# Designing a minibinder for a Bacillaceae acyl-CoA thioester hydrolase

The target is an acyl-CoA thioester hydrolase from Bacillaceae, and its sequence may represent one domain of the protein.

Target sequence: MITKNIRIQFVDTDLSQRIHYSSIFRYFEIMDHDFFRRIGYSYKKIFQLGLDMPRVHVECSYLGNIEYDDELEVQASISKIGKSSYTFSFSFYKENILVAKGGITNVFIDRSTGKSVPIPDFIRSELLKHHDPVSV

The site includes a target strand running from Val56 to Tyr62, the helical residues Tyr21, Ser22 and Phe25, and loops carrying Arg55 and Ile109. The binder has 82 residues.

Starting design: SAELRAVARSYDRFAVAADAVLRRHGRGSPVKSLEIYPYRDDDGELRWRLEAELRDGTEIRIDADPDGSRVDARVASAADAQ

Structure prediction before any mutation:
């Protein structure tokens, strides 16, 4: 499981200073990219290897109020590992109360052909270290 | 599969188009939940769908082509659905 503290910015909110629903998607991306950076294979390096990991599914439940300047703890884990795809699951806590949860599914592809490819073994091994089969 | 590859490259375009529509039709109520996924329509053509439920019970469904064009939106309130 990977954790990060985030602070809600003005750009994340609407006129009422409440979080706009789509701002959660940006934090999903931040956590996803940070995971790959931490394991030594940033998205930039993955692109240089001729691969890409486009998104094919998103879900989110907005369970509590989130406003400008709130500090949230984001917890992320791998909930599913397929042949070519993986699912990140996320939980957002405000003062230890779950205020949002969601997930994204990405697919490994060959950038030049657009065809799906199996998750590279060196990446699969890192995904397995962070696998939480109880989530979802 | 080859079908998943084609779909995967269009998510970002759909997300932008869907967000613009959802902002227009959201009626000010916060989103309670949502899901975004691809599907094939009756003609076998690839489409994207966003399904959202608002806290006031409003349901919004947005469909579009992979390039973000031909956007369809359906809005139903809890009162209309009852």
């Amino acid at each position: 499981m990977i954790t990060k503290n985030i602070r809600i910015q003005f750009v994340d909110t609407d006129l009422s200073q409440r979080i706009h629903y789509s701002s959660i998607f940006r934090y999903f991306e931040i956590m996803d990219h940070d995971f790959f950076r931490r394991i030594g294979y940033s998205y930039k390096k993955i692109f240089q290897l001729g691969l890409d990991m486009p998104r094919v599914h998103v879900e989110c439940s907005y369970l509590g109020n989130i406003e400008y300047d709130d500090e949230l703890e984001v917890q992320a884990s791998i909930s599913k590992i397929g042949k070519s795809s993986y699912t990140f699951s996320f939980s957002f806590y405000k003062e230890n109360i779950l205020v949002a949860k969601g997930g994204i599914t990405n697919v490994f592809i060959d950038r030049s052909t657009g065809k799906s490819v199996p998750i590279p073994d060196f990446i699969r091994s890192e995904l397995l270290k962070h696998h939480d089969p109880v989530s979802v | 599969s080859a079908e998943l590859r084609a779909v995967a490259r269009s998510y970002d375009r759909f997300a932008v188009a869907a967000d613009a529509v959802l902002r227009r039709h959201g009626r000010g109520s916060p989103v309670k939940s949502l899901e975004i996924y691809p599907y094939r329509d009756d003609d076998g053509e690839l489409r994207w769908r966003l399904e959202a439920e608002l806290r006031d019970g409003t349901e919004i469904r947005i469909d579009a082509d992979p390039d973000g064009s031909r956007v369809d939106a359906r809005v139903a309130s809890a009162a209309d659905a009852q």

The binder's first strand pairs with the target strand, its Lys32, Leu34 and Ile36 making backbone hydrogen bonds to target Tyr62, Cys60 and Val58, respectively. Its first helix lies alongside. Nothing here comes from an experiment: structures and binding effects are all computed.

Each variant changes the working design, the best binder so far, which is replaced only when a variant improves on it.

## Variant 1

Q: Is binding to the target worse or better with leucine 34 to valine and tyrosine 37 to serine?

A: Neither; predicted binding is about unchanged. Val34, a branched residue suited to strands, keeps leucine's contacts with target Tyr21, Phe25 and Tyr62. Binder position 37 only grazes the target with either side chain, which may explain its tolerance.

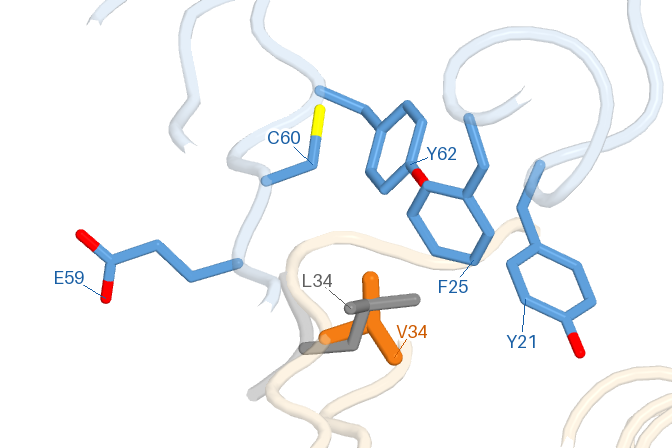
Leucine 34 to valine near target Tyr21, Phe25 and Tyr62, with the old side chain gray, the new one orange and target residues blue. In every panel, a dashed line is a polar contact in that particular model; the text counts only contacts that most of the models share.

## Variant 2

Q: Do aspartate 19 to asparagine, leucine 22 to valine, isoleucine 36 to tryptophan and arginine 55 to tyrosine reduce affinity for the target?

A: Yes, predicted affinity decreases. Asn19 adds hydrogen bonding to target Ser22, while binder Val22 and Tyr55 keep their predecessors' contacts. Bulky Trp36 still meets target Val58 but loses Phe25, one possible cost.

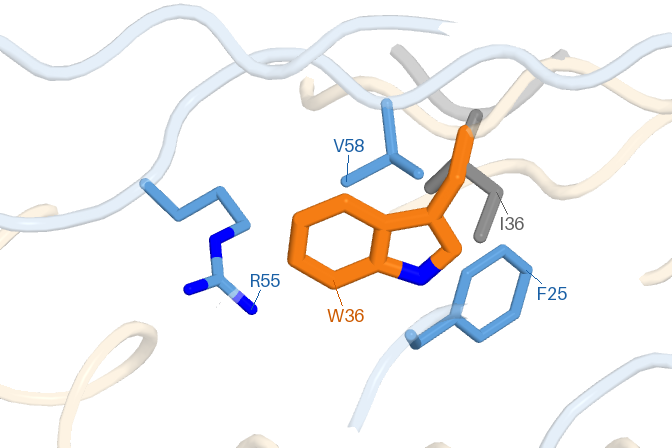
Isoleucine 36 to tryptophan beside target Phe25, Arg55 and Val58.

## Variant 3

Q: Do valine 7 to isoleucine, alanine 8 to glutamine, leucine 22 to serine and isoleucine 36 to glutamate strengthen or weaken the complex?

A: They weaken it greatly in the prediction, leaving no reliable bound structure. Binder Leu22 normally rests against target Tyr21, and Ile36 against Phe25 and Val58. Polar replacements plausibly suit these greasy surfaces poorly.

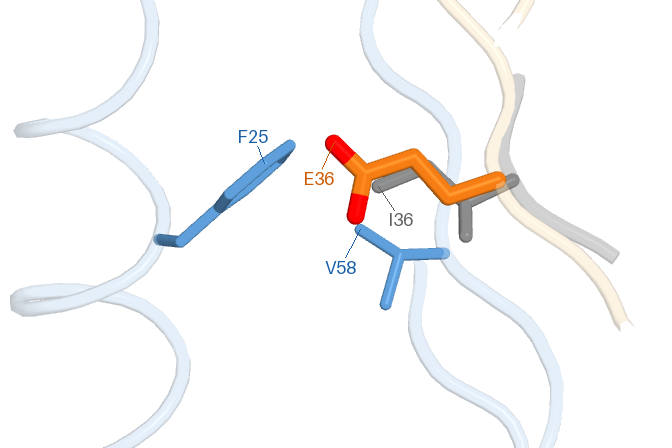
Isoleucine 36 to glutamate, with target Phe25 and Val58.

## Variant 4

Q: Do alanine 8 to serine, leucine 22 to asparagine, glutamate 35 to proline and isoleucine 36 to valine improve recognition of the target?

A: No, predicted recognition worsens sharply, and the binder cannot be placed with confidence. Proline cannot reproduce Glu35's hydrogen bond to target His57 and may distort the pairing strand, though any of the substitutions could contribute.

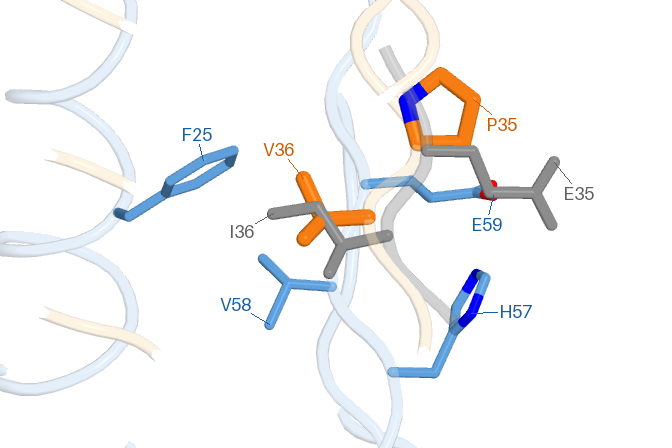
Isoleucine 36 to valine and glutamate 35 to proline, with target Phe25, His57, Val58 and Glu59.

## Variant 5

Q: Is binding worse or better with leucine 22 to tyrosine, valine 31 to alanine, leucine 34 to tyrosine and proline 38 to glycine?

A: Worse, by prediction. Tyr22 reaches target His20, but the smaller Ala31 loses target Tyr21, and both Tyr34 and the unchanged Ile36 lose target Phe25. Poorer packing against these rings may be responsible. Gly38, like proline, scarcely meets the target.

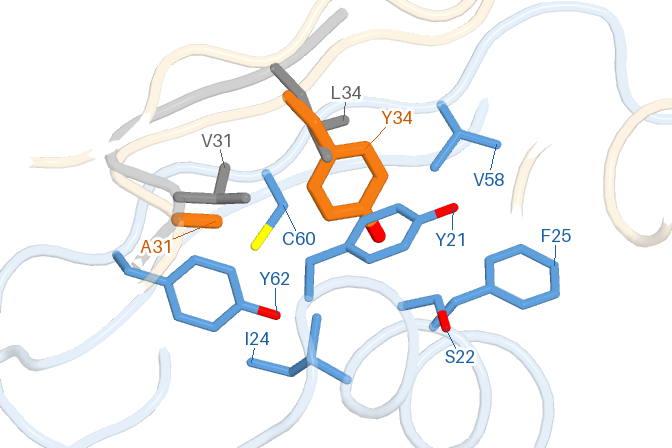
Leucine 34 to tyrosine and valine 31 to alanine near target Tyr21, Phe25 and Tyr62.

## Variant 6

Q: Do valine 7 to isoleucine, leucine 22 to isoleucine, arginine 23 to phenylalanine and arginine 55 to lysine reduce affinity?

A: Yes, modelled affinity falls. Phe23 gives up arginine's hydrogen bond to target His20, and the shorter Lys55 loses the bond to the backbone of target Tyr62. These losses are plausible causes, since Ile7 adds little and Ile22 keeps its packing.

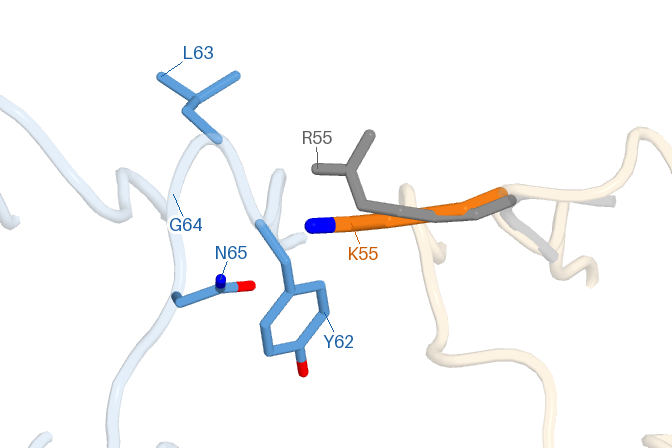
Arginine 55 to lysine beside target Tyr62 and Asn65.

## Variant 7

Q: Do tyrosine 11 to aspartate and glutamate 35 to leucine strengthen or weaken the complex?

A: They are predicted to weaken it greatly. Tyr11's ring lies against target Arg55 and Val58, whereas Asp11 only brushes the arginine despite its opposite charge. Leu35 touches target His57 and Glu59 but cannot hydrogen-bond through its side chain. Either loss could matter.

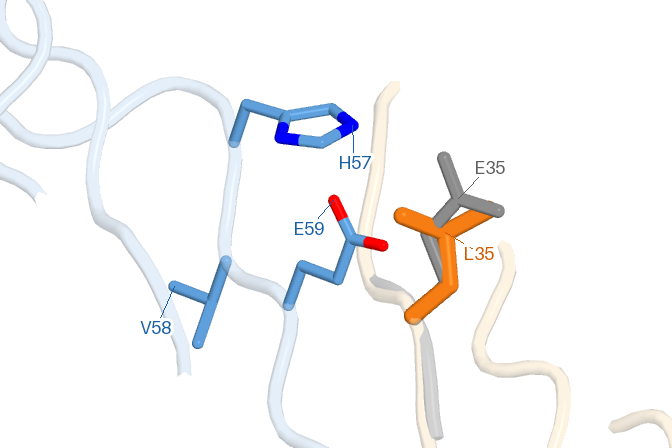
Glutamate 35 to leucine beside target His57, Val58 and Glu59.

## Variant 8

Q: Do alanine 8 to valine, leucine 22 to arginine, valine 31 to phenylalanine and leucine 34 to phenylalanine improve recognition?

A: No, predicted recognition is much worse. Val8 gains target Arg55 and Phe31 keeps valine's partners, but contact with target Tyr21 erodes: Arg22 hardly reaches it, Phe34 leaves it, and binder Asp19 loses its hydrogen bond. The new rings may crowd this corner.

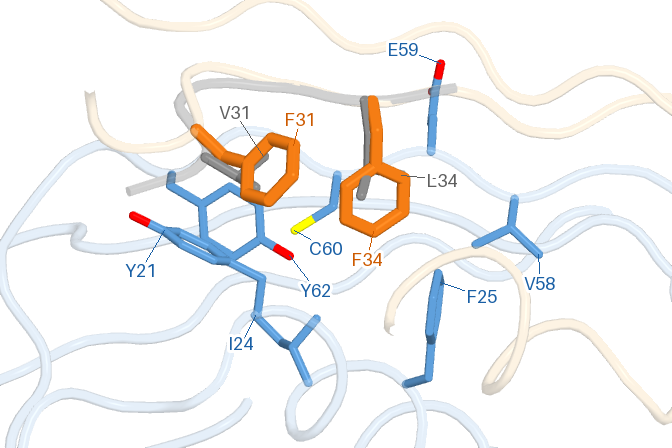
Leucine 34 and valine 31 to phenylalanine near target Tyr21, Phe25 and Tyr62.

## Variant 9

Q: Is binding worse or better with serine 1 to alanine, arginine 9 to glutamine, leucine 34 to tryptophan and glutamate 35 to aspartate?

A: Neither; modelled binding holds roughly steady. Ala1 meets target Lys115, Gln9 drops only marginal contacts, and Asp35 preserves the hydrogen bond to target His57. Trp34 packs widely and hydrogen-bonds to target Tyr21 and Tyr62, yet the richer contacts bring no net gain.

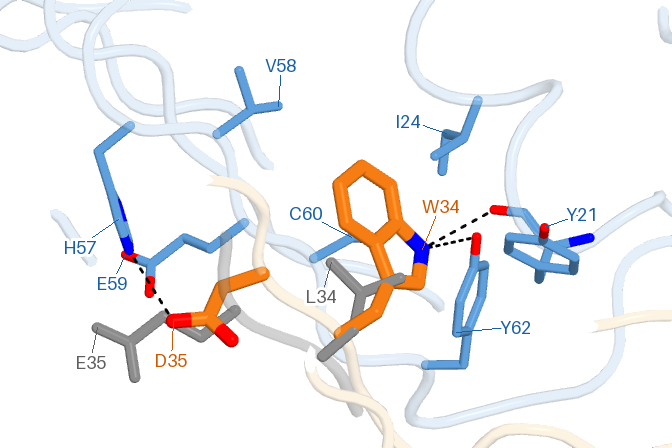
Leucine 34 to tryptophan and glutamate 35 to aspartate near target Tyr21, His57 and Tyr62.

## Variant 10

Q: Do arginine 9 to glutamate, tyrosine 11 to glycine, valine 31 to leucine and tryptophan 48 to valine reduce affinity?

A: Yes, predicted affinity drops steeply. Leu31 retains target Tyr21 and Tyr62, but Glu9, Gly11 and Val48 make no lasting contact. Removing the binder's rings sacrifices packing on target Arg55, Val56 and Val58, a likely contributor.

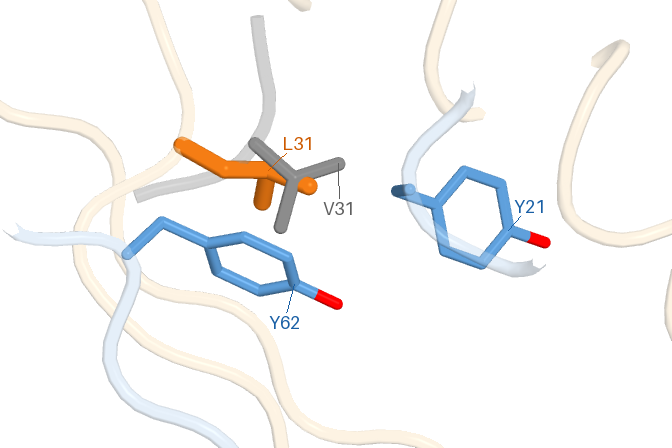
Valine 31 to leucine beside target Tyr21 and Tyr62.

## Variant 11

Q: Do arginine 9 to tyrosine, leucine 22 to valine, lysine 32 to glutamate and leucine 34 to glycine strengthen or weaken the complex?

A: The computed complex is far weaker. Tyr9, Val22 and Glu32 engage the target much as before. Gly34 keeps its backbone bond to target Cys60 but has no side chain to cover Tyr21, Phe25 and Tyr62, suggesting that strand pairing needs support from packing.

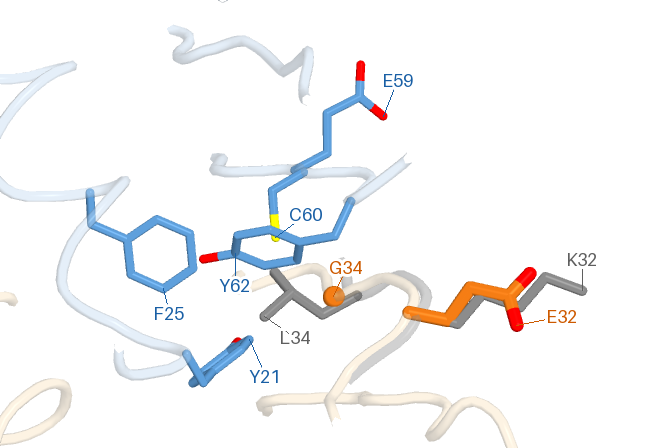
Leucine 34 to glycine and lysine 32 to glutamate near target Tyr21, Phe25, Cys60 and Tyr62.

## Variant 12

Q: Do tyrosine 11 to phenylalanine and lysine 32 to arginine improve recognition?

A: No; predicted recognition is essentially unaffected. Phe11 still lies against target Arg55 and Val58, so the hydroxyl appears dispensable. Arg32 keeps lysine's charge and its backbone bond to target Tyr62. The starting sequence remains the working design.

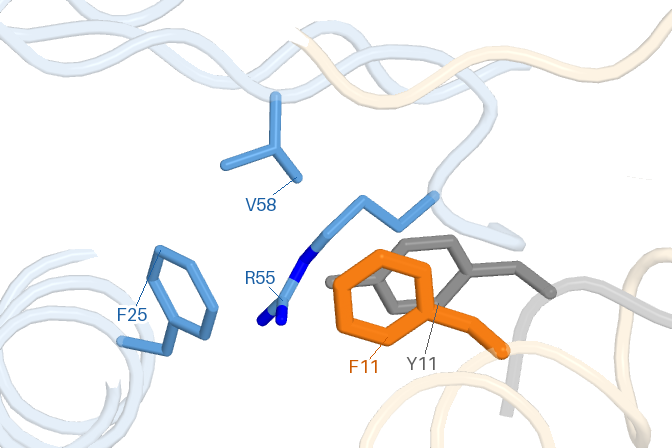
Tyrosine 11 to phenylalanine beside target Phe25, Arg55 and Val58.

## Variant 13

Q: Is binding worse or better with arginine 5 to lysine, valine 31 to histidine, isoleucine 36 to phenylalanine and tyrosine 37 to proline?

A: Much worse in the prediction, with no trustworthy complex to inspect. Pro37 may disrupt the pairing strand, while His31 and Phe36 put rings where aliphatic side chains meet target Tyr21 and Phe25. Their effects cannot be separated.

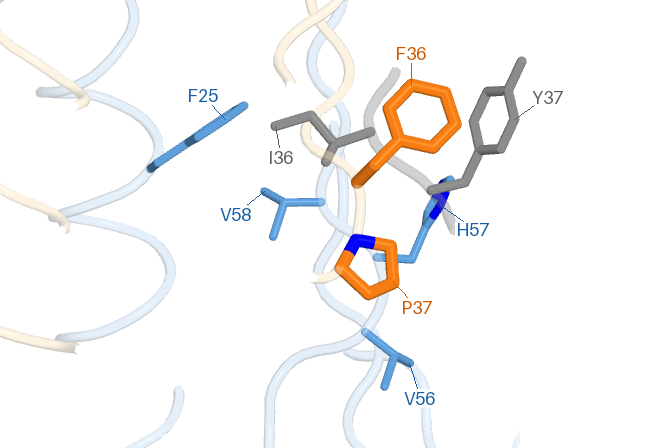
Isoleucine 36 to phenylalanine and tyrosine 37 to proline, with target Phe25, Val56, His57 and Val58.

## Variant 14

Q: Do tyrosine 11 to phenylalanine, aspartate 19 to phenylalanine, proline 30 to leucine and leucine 34 to valine reduce affinity?

A: No, predicted affinity increases. Phe19 trades aspartate's hydrogen bond for packing across target Tyr21, Ser22 and Phe25, and Phe11 also reaches Phe25. Val34 now packs only against target Tyr62, and Leu30 just grazes Tyr21. Phe11 and Val34 appear earlier in neutral variants, so Phe19 is an attractive explanation, though it is not tested alone. All four substitutions enter the working design.

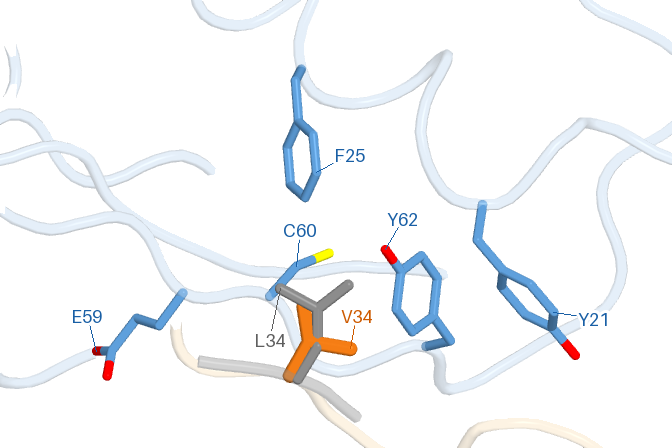
Leucine 34 to valine near target Tyr21, Phe25, Cys60 and Tyr62.

## Variant 15

Q: Do phenylalanine 11 to glycine and aspartate 12 to histidine strengthen or weaken the complex?

A: They weaken the modelled complex. Gly11 abandons target Phe25, Arg55 and Val58. His12 removes a negative charge near target Glu29 but also forfeits aspartate's salt bridge to target Arg55. The result again suggests that binder position 11 needs its ring.

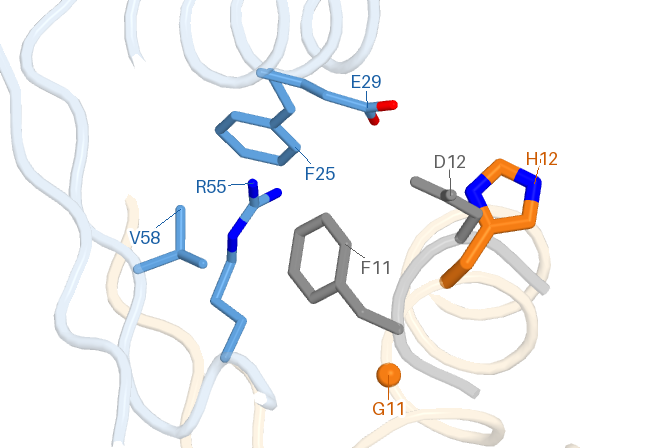
Phenylalanine 11 to glycine and aspartate 12 to histidine near target Phe25, Glu29, Arg55 and Val58.

## Variant 16

Q: Do isoleucine 36 to methionine and proline 38 to valine improve recognition?

A: Yes, predicted recognition improves. In the working design, Ile36 packs on target Phe25 alone; flexible Met36 reaches Val58 too. Val38 supplies the backbone NH that proline lacks and hydrogen-bonds with target Val56, extending the strand pairing. Binder Trp48 settles against target Arg55 and Val56, although Asp12 loses its salt bridge. Either substitution may drive the gain, and both are carried forward.

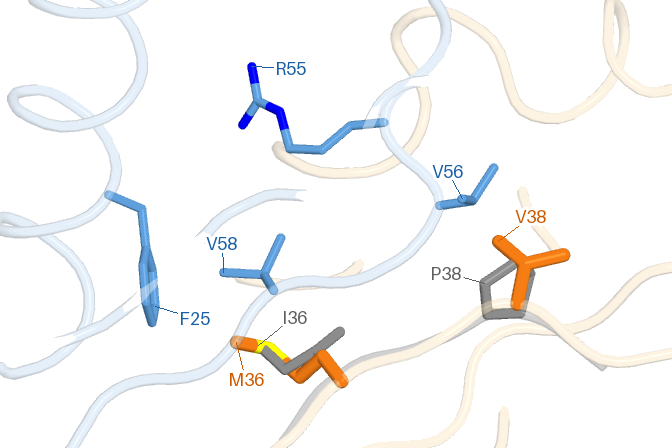
Isoleucine 36 to methionine and proline 38 to valine beside target Phe25, Val56 and Val58.

## Variant 17

Q: Is binding worse or better with glutamate 35 to serine and aspartate 72 to serine?

A: Neither; expected binding is about the same. Ser35 keeps the hydrogen bond to target His57, and its lost packing may be offset by relief from repulsion with target Glu59. Binder position 72 makes no stable contact either way.

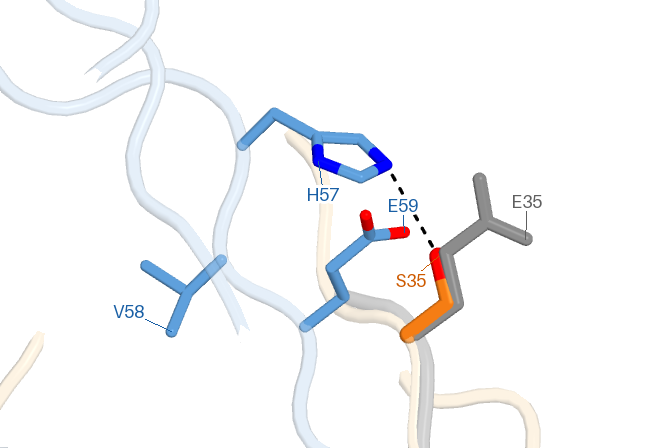
Glutamate 35 to serine beside target His57, Val58 and Glu59.

## Variant 18

Q: Do arginine 5 to histidine, phenylalanine 19 to tryptophan, valine 31 to isoleucine and valine 34 to methionine reduce affinity?

A: Yes, computed affinity declines. His5 exchanges hydrogen bonds to the target backbone at Arg111 and Ser112 for one to Asp52. Ile31 keeps its partners and Met34 gains target Phe25. However, Trp19 retains only target Tyr21, and binder Phe11 loses Phe25, so the larger side chains may disturb the aromatic cluster.

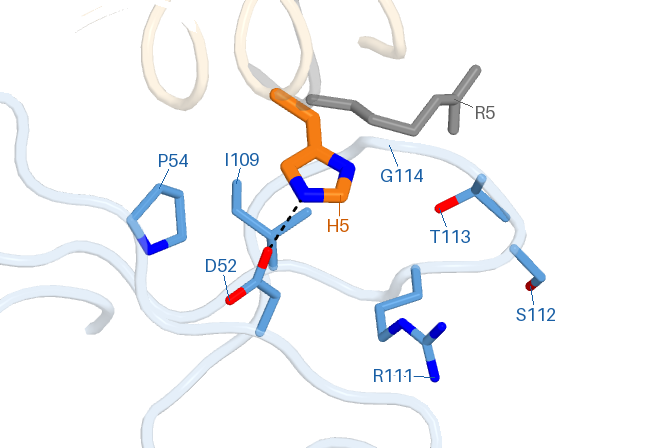
Arginine 5 to histidine near target Asp52, Ile109, Arg111 and Gly114.

## Variant 19

Q: Do phenylalanine 19 to isoleucine and lysine 32 to valine strengthen or weaken the complex?

A: They are predicted to weaken it. Ile19 touches target Tyr21 but misses Ser22 and Phe25, suggesting that hydrophobicity alone cannot replace phenylalanine's shape. Val32 keeps its backbone bond to target Tyr62, though binder Arg55 loses its own bond there.

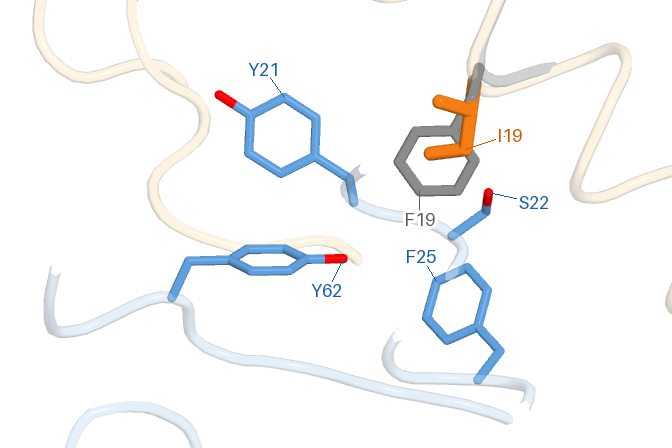
Phenylalanine 19 to isoleucine beside target Tyr21, Ser22 and Phe25.

## The resulting design

The best design is variant 16, with Phe11, Phe19, Leu30, Val34, Met36 and Val38. Its interface is modelled with confidence, and its predicted binding is far better than that of the starting design.

Final design: SAELRAVARSFDRFAVAAFAVLRRHGRGSLVKSVEMYVYRDDDGELRWRLEAELRDGTEIRIDADPDGSRVDARVASAADAQ

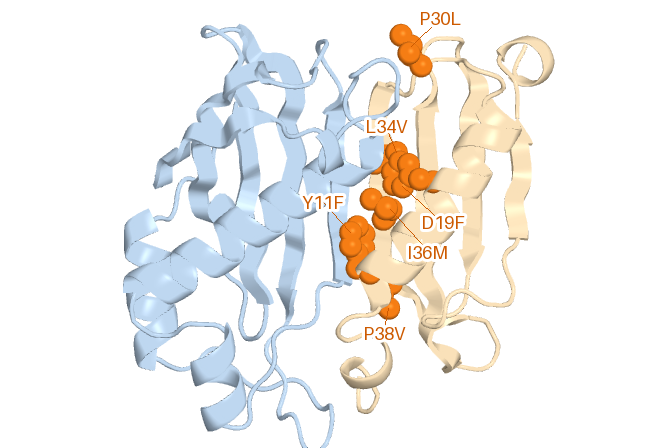
The final complex, with the target pale blue, the binder pale orange and side chains that differ from the start as orange spheres.

## What this target wants

The predictions favor a binder strand paired with target Val56 through Tyr62 by backbone bonds from positions 32, 34, 36 and 38. Methionine at 36 and valine at 38 do well together. Position 34 accepts side chains from valine to tryptophan, while 35 seems to need a hydrogen-bonding partner for target His57: glutamate, aspartate or serine.

Beside the strand, the predictions favor an aromatic ring at binder position 11 and phenylalanine at 19, together covering target Tyr21, Phe25, Arg55 and Val58. Binder Leu22, Val31 and Arg55 are worth keeping, since every variant replacing them fares worse.

They disfavor proline in the middle of the pairing strand, glycine at 11 or 34, and charged or bulky aromatic residues at 36. Because the substitutions always come in groups, these preferences remain inferences.